Substitutions in a minibinder against a hemerythrin domain protein

The target is a hemerythrin domain-containing protein from Neisseriaceae. Its site is a largely helical surface rich in arginine and histidine, together with the loop that begins the chain. The binder is a helical protein of 92 residues. All structures and outcomes here are computed predictions, and none comes from an assay.

Target sequence: MKRHPALQDFSREHHTALSLANRIRKQPQADHQADIERHRDELLQHFDAEEQQFLPYWPQLPIALQQRFAAEHAELRRLLAQTPADAAQLAELLTAHVRFEERELFNAIQDLLPPAATS

Starting binder, the first running best: QPELSKEEYEELKEKAKEKFKEYLEKYKKKFIEEYGVSEEAFDEAKEEQMENFDAFLEVIEPYPNEEGYEYYYNIISKGAKEDFKEQLSLAQ

Co-folded model of the target and the binder:
């Protein structure tokens, strides 16, 4: 199944998020503060952009998806604001959240998006 | 469109990994020159990116059709290229 053009940039950005998470998991005892800080603004912007993009379709999503999306974005924002960083918890939630979005949320959103005019 | 078997999906995953690895090796000298990094720094970044690429393939949907192969490669390689360039920038 092809990803709708409106979601492709988000899926590309998910690779960057998972790369950060994978670096943390590979060396859980290392200091990841600088790596997390380098990506913090991009991740926050990613969450904002998803919320803005999904806003028109939000009431049509199953409530379970709405609640999980909102809860995980809120917790990820909290973890990204935490100093010092809880790198292990951030890596775990980032991975679970990307999996949720790619396997469940984006499939539901695609059914609501208008056909790609420029595809 | 018919769904791929597990074996067909695993074959497509391996092809995607090999194609990305070939891309990095093909442009190795260009990346080294452009970013001013040592050959050792390039090889370390490549190894990390191949691991991150594999980790991403494990997160996404496992049984796509042939369009799913195009999806995985096109999306994943764009993100991996961006990550790789950032890594090289930090290694300068």
């Amino acid at each position: 199944m092809k990803r709708h053009p409106a979601l492709q940039d988000f899926s590309r950005e998910h690779h960057t998020a998972l790369s950060l998470a994978n670096r943390i998991r590979k060396q859980p005892q290392a200091d990841h503060q600088a790596d997390i800080e380098r990506h913090r603004d991009e991740l926050l912007q990613h969450f904002d952009a998803e919320e803005q993009q999904f806003l028109p379709y939000w009431p049509q999503l199953p409530i379970a998806l709405q609640q999980r999306f909102a809860a995980e974005h809120a917790e990820l924002r909290r973890l990204l604001a935490q100093t010092p960083a809880d790198a292990a918890q951030l890596a775990e939630l980032l991975t679970a959240h990307v999996r949720f979005e790619e396997r469940e949320l984006f499939n539901a959103i695609q059914d609501l998006l208008p056909p790609a005019a420029t595809s | 469109q018919p769904e791929l078997s597990k074996e067909e999906y695993e074959e497509l995953k391996e092809k995607a990994k090999e194609k990305f690895k070939e891309y990095l090796e093909k442009y190795k000298k260009k990346f080294i020159e452009e970013y001013g990094v040592s050959e050792e720094a390039f090889d370390e970044a490549k190894e990390e990116q191949m691991e991150n690429f594999d980790a991403f393939l494990e997160v996404i949907e496992p049984y796509p059709n042939e369009e799913g192969y195009e999806y995985y490669y096109n999306i994943i390689s764009k993100g991996a290229k961006e990550d790789f360039k950032e890594q090289l920038s930090l290694a300068q």

Trial 1. With E48→I in helix 2 and L90→K in helix 3, predicted affinity falls sharply. E48 had formed a salt bridge with target R23, and L90 had rested against target R38. The variant cannot be placed reliably. Losing an ion pair and putting lysine beside arginine are both plausible costs.

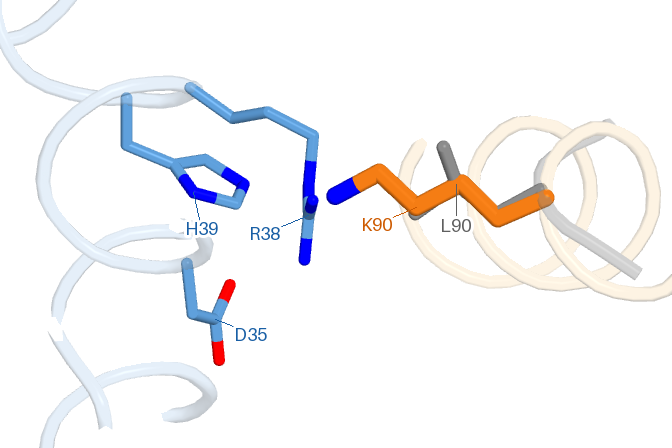
L90→K near target D35, R38 and H39, overlaid on the earlier pose, with the old side chain gray, the new one orange and target residues blue. Here and below, any dashes link polar atoms that lie close in one sampled model; only those that persist from model to model count as bonds in the text.

Trial 2. F56→K, in helix 2, is predicted to be severely damaging. The phenylalanine had lain against target H14, H15 and L18, and without it no dependable binding mode emerges. This patch probably suits a broad nonpolar ring far better than a flexible, charged chain.

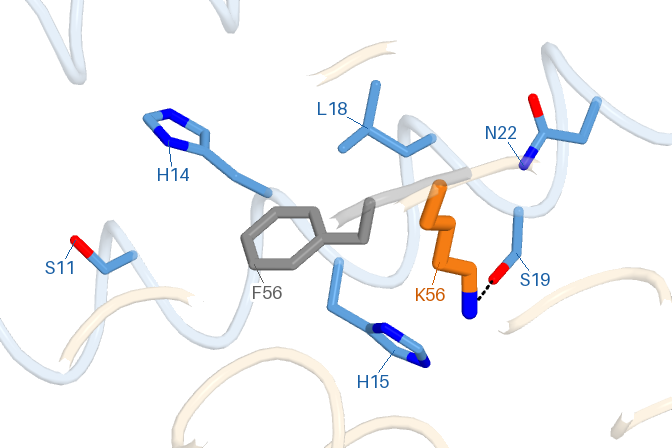
F56→K with target S11, H14, H15, L18, S19 and N22.

Trial 3. The combination N52→F, F56→L, E58→D and E82→K underperforms in silico. Besides replacing the ring at 56, it alters N52, which hydrogen-bonded to target N22, and E58, whose backbone bonded to target R103. In helix 3, it reverses the charge paired with target R12. The resulting pose is uncertain, and the effects cannot be separated.

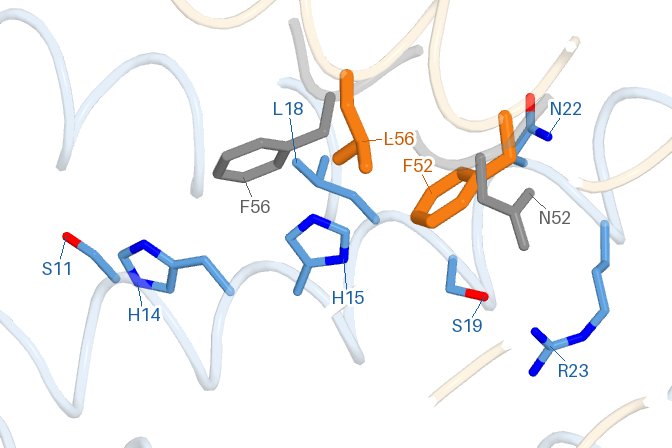
N52→F and F56→L near target H14, H15, L18 and N22.

Trial 4. The calculation strongly disfavors E82→F with D83→N. These helix 3 neighbours had supplied the salt bridge to target R12 and hydrogen bonds to target H15 and S19. No trustworthy pose remains, perhaps because both negative charges are removed from a basic surface.

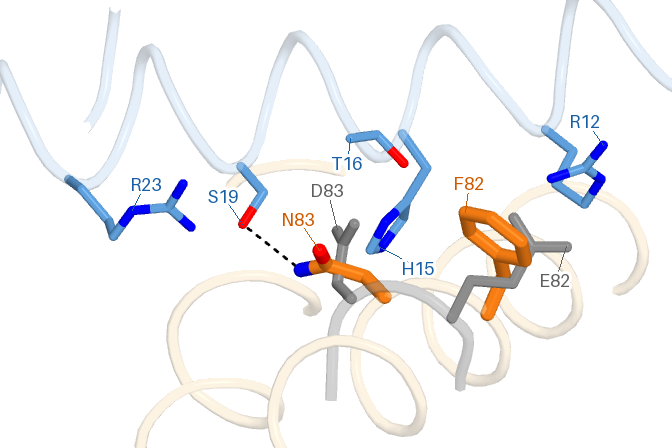
D83→N and E82→F with target R12, H15, T16, S19 and R23.

Trial 5. E67→Q and A80→Q, both in helix 3, are predicted to be tolerated, with little change. Position 67 loses its contact with target K2, while Q80 meets target H15 as alanine did. Binder E86 gains a salt bridge to target R38 but nears the like-charged D35, possibly offsetting effects. The starting design stays the running best.

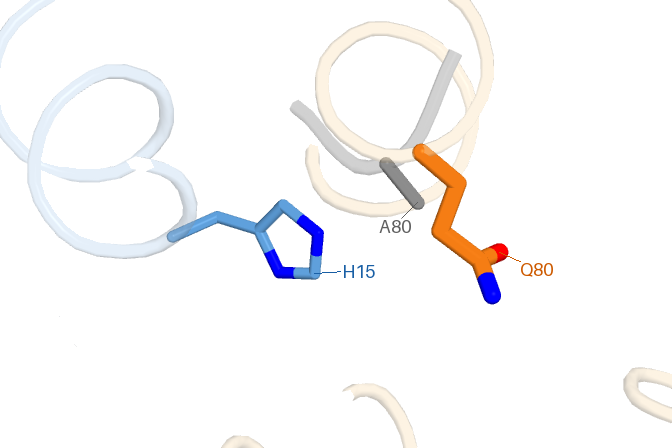
A80→Q beside target H15.

Trial 6. Under Q49→D, E67→Q, D83→L and L90→R, predicted affinity decreases. Q49, in helix 2, had only grazed target H15. Leucine cannot reproduce the side-chain hydrogen bonding of D83, and arginine at 90 could repel target R38. These remain inferences, since the variant has no reliable placement.

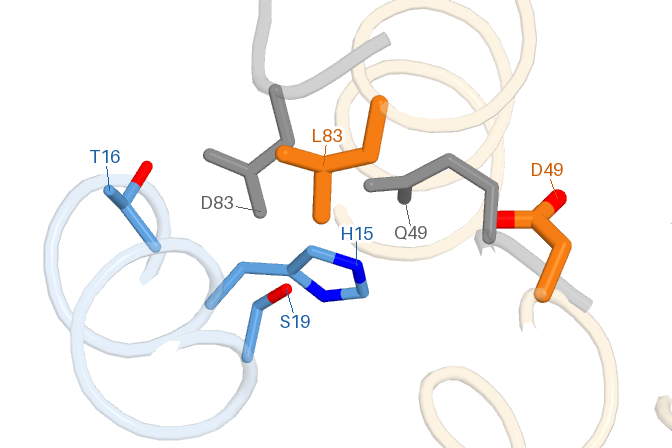
D83→L and Q49→D with target H15, T16 and S19.

Trial 7. E44→K, in helix 2, outperforms the running best in silico and is carried forward. Neither side chain holds a steady contact with the target, so the effect is presumably indirect. Binder Q49 now hydrogen-bonds to target H15, E86 pairs with target R38, and Q87 leans on target R23, from which binder E48 withdraws.

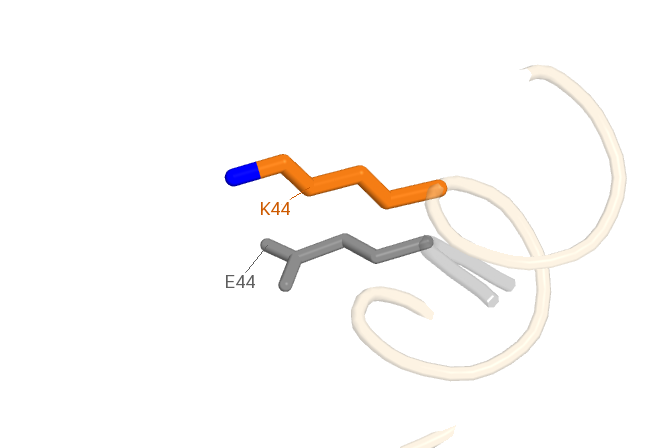
E44→K, with no target residue close enough to be drawn.

Trial 8. Together, A80→S and Q87→D in helix 3 are disfavored by the calculation. The more polar serine only brushes target H15, and the shorter aspartate loses target R23 despite its complementary charge. Binder Q49 also loses its bond to H15, and F56 leaves target H14, suggesting a looser fit.

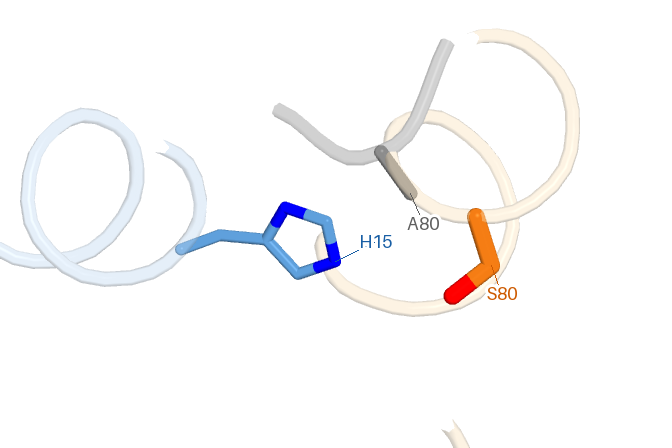
A80→S beside target H15.

Trial 9. Predicted affinity falls with E51→M in helix 2 and E82→Q in helix 3. Methionine still lies against target K26, and glutamine just reaches target R12, but the salt bridges the glutamates made there are gone. Proximity alone seems a poor replacement for charge pairing.

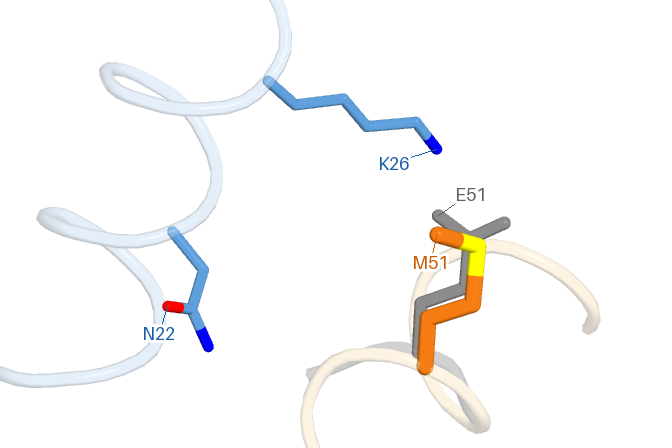
E51→M with target N22 and K26.

Trial 10. N52→V, A55→E, E67→D and G68→M are predicted to be advantageous as a set, and all enter the running best. In helix 2, valine trades the hydrogen bond to target N22 for a snug seat among H15, L18, S19 and N22. E55 forms a salt bridge with target R25, where alanine had merely skimmed N22. D67 and M68 make little or no contact, so helix 2 is the likelier source of the gain.

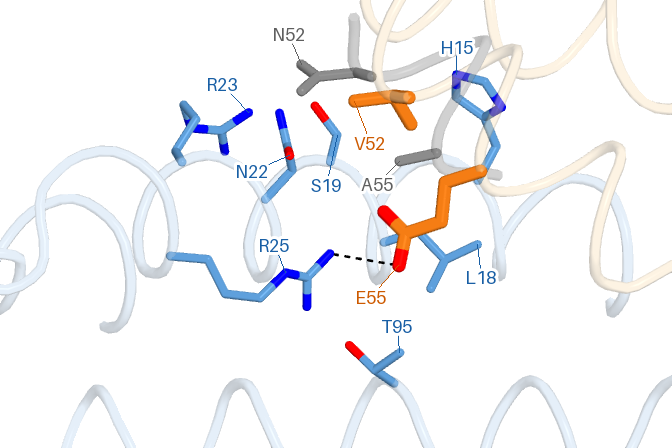
N52→V and A55→E with target H15, L18, S19, N22 and R25.

Trial 11. V59→L, in helix 2, underperforms in silico. Valine had lightly contacted target L18, V98, R99, E102 and R103, whereas leucine presses more firmly on L18 and R99. The contacts do not explain the decline, though the compact, branched valine may simply fit better.

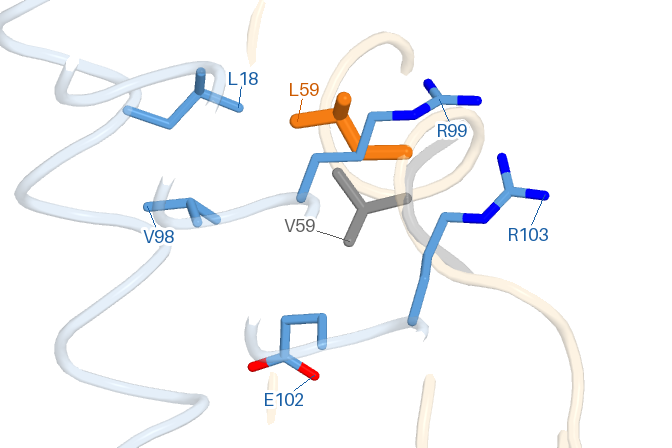
V59→L with target L18, V98, R99, E102 and R103.

Trial 12. I60→G with E82→K brings a large decrease in predicted affinity. K82 abandons the salt bridge to target R12 and only grazes target T16 and E42. Position 60 stays at the fringe of target R103, but glycine may destabilize the end of helix 2. Either could contribute.

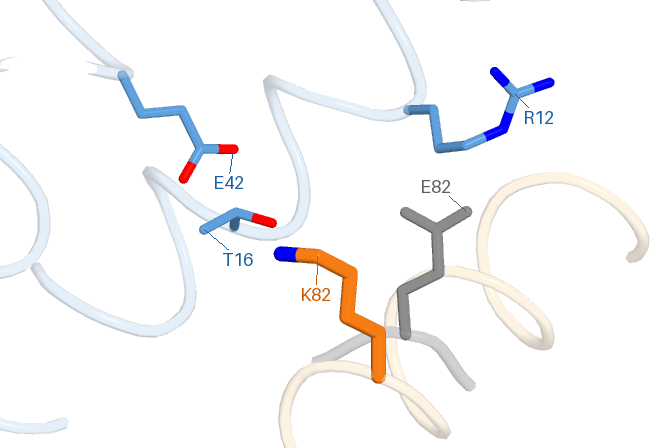
E82→K with target R12, T16 and E42.

Trial 13. The calculation disfavors Q49→R, E55→I, V59→F and Q87→M. R49 keeps the hydrogen bond to target H15, while I55 and F59 both settle against target L18, and F59 also against V98, R99 and E102. However, the R25 salt bridge and the R23 contact of position 87 disappear. Binder V52 and A80 lose H15 too, so the added bulk may displace useful contacts.

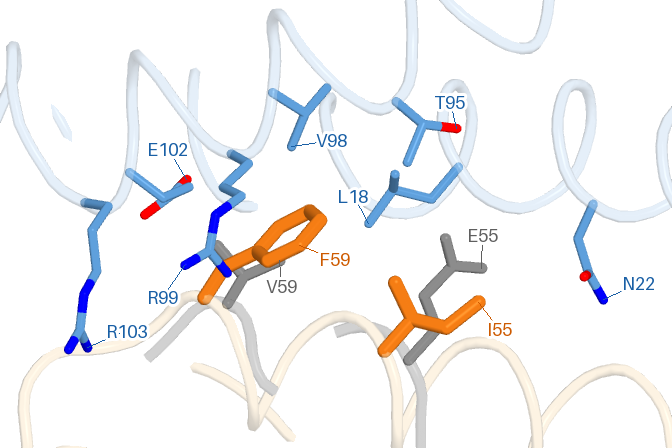
V59→F and E55→I near target L18, V98, R99 and E102.

Trial 14. With V52→K, E61→L, Y71→W and D83→N, the variant underperforms by a wide margin in silico. V52 had nestled by target L18, and loop residue E61 had hydrogen-bonded to target N107. Y71, in helix 3, had met target K2 and R3, and D83 had engaged H15 and S19. No credible pose is found, leaving the cause unresolved.

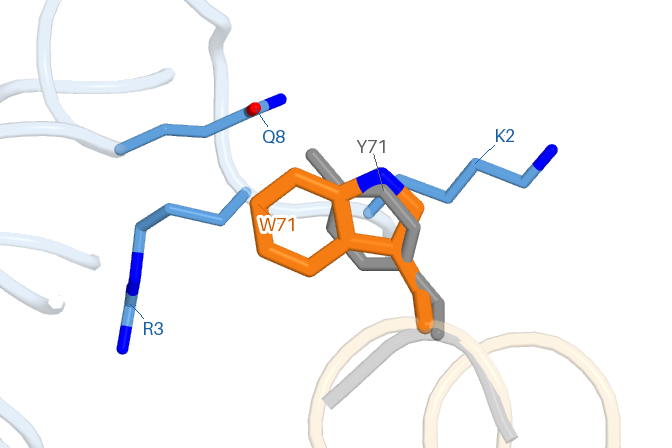
Y71→W, overlaid on the earlier pose, with target K2, R3 and Q8.

Trial 15. Predicted affinity rises with the loop substitutions Q1→N and Y63→D, and both join the running best. D63 hydrogen-bonds to the backbone of target M1, where tyrosine had no steady contact, while position 1 makes none before or after. Binder E51 gains a bond to target N22, V59 meets V98, and Y72 meets K2. Anchoring the target's first residues plausibly helps, although Y63→D is not tested alone.

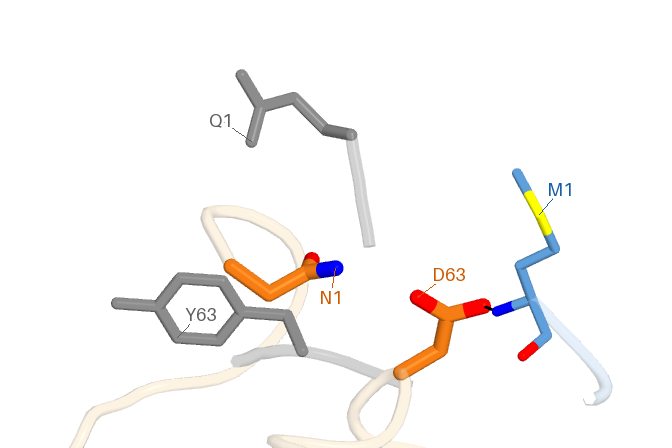
Y63→D and Q1→N with target M1, the old binder overlaid on the new pose.

Trial 16. E48→W, Y71→D, Q87→Y and L90→D are strongly disfavored by the calculation. D71 keeps target K2 but loses tyrosine's hydrogen bonds to Q8 and the R3 backbone. W48 leaves target K26, and Y87 shifts from R23 to S19. D90 gives up R38 and pairs with R23, but sits near the negative D35. The new ion pair evidently does not make up for the other changes.

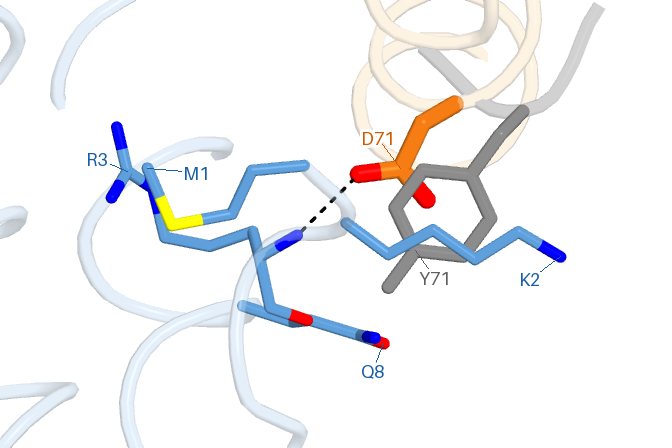
Y71→D with target M1, K2, R3 and Q8.

Trial 17. K78→E, in helix 3, is predicted to be highly damaging. Both side chains lie against target R12, and the glutamate forms no salt bridge, so local contacts offer no explanation. Further away, binder E51 loses its bond to target N22, and Y72 loses K2 and its bond to the R3 backbone. The charge reversal may shift the whole binder.

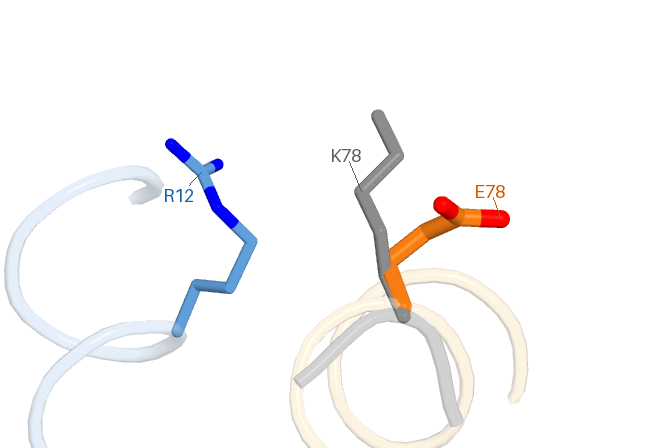
K78→E beside target R12.

Trial 18. Predicted affinity falls steeply with Y23→L and V59→L. Leucine at 59 retains target R99 but loses valine's contacts with V98 and E102 and its backbone bond to R103. Position 23, in helix 1, has no steady target contact either way, though it may support the fold.

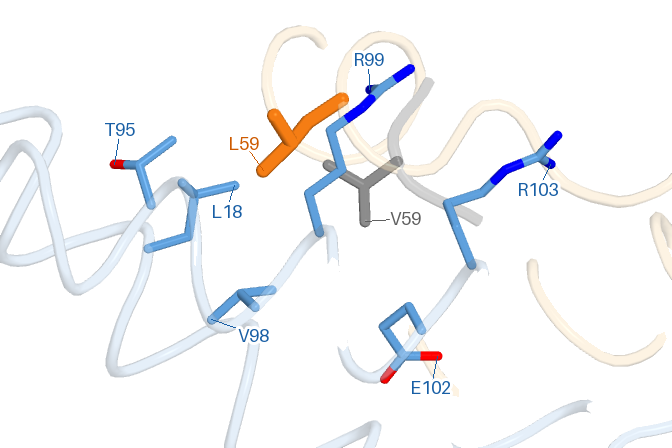
V59→L with target L18, T95, V98, R99, E102 and R103.

The best design overall comes from trial 15 and carries Q1→N, E44→K, N52→V, A55→E, Y63→D, E67→D and G68→M. It far outperforms the starting binder in silico, with a confidently predicted interface.

Final sequence: NPELSKEEYEELKEKAKEKFKEYLEKYKKKFIEEYGVSEEAFDKAKEEQMEVFDEFLEVIEPDPNEDMYEYYYNIISKGAKEDFKEQLSLAQ

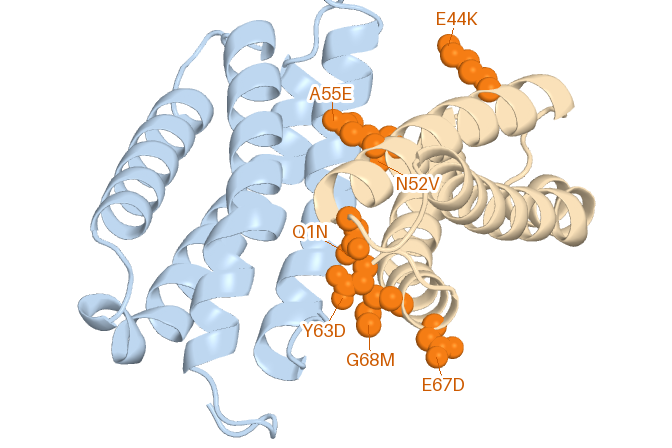
The final complex, with the target pale blue, the binder pale orange and side chains that differ from the start as orange spheres.

The predictions favor a nonpolar centre on binder helix 2: an aromatic F56 against target H14, H15 and L18, flanked by compact valines at 52 and 59. Around it they favor acidic side chains that reach basic partners, with E51 at target K26, E55 at R25, E58 and E61 at R103, and E82 at R12. Binder Q49 and D83 supply hydrogen bonds to target H15 and S19, while D63, Y71 and Y72 hold the start of the target's chain. Lysine is preferred to glutamate at binder positions 44 and 78, so acidity is no general recipe.

The calculations argue against lysine at 56, leucine at 59 and glutamate at 78, each tested alone. With less certainty, because the substitutions come in groups, they also argue against removing the acids at 82 and 83, replacing Y71, or putting a charge at 90.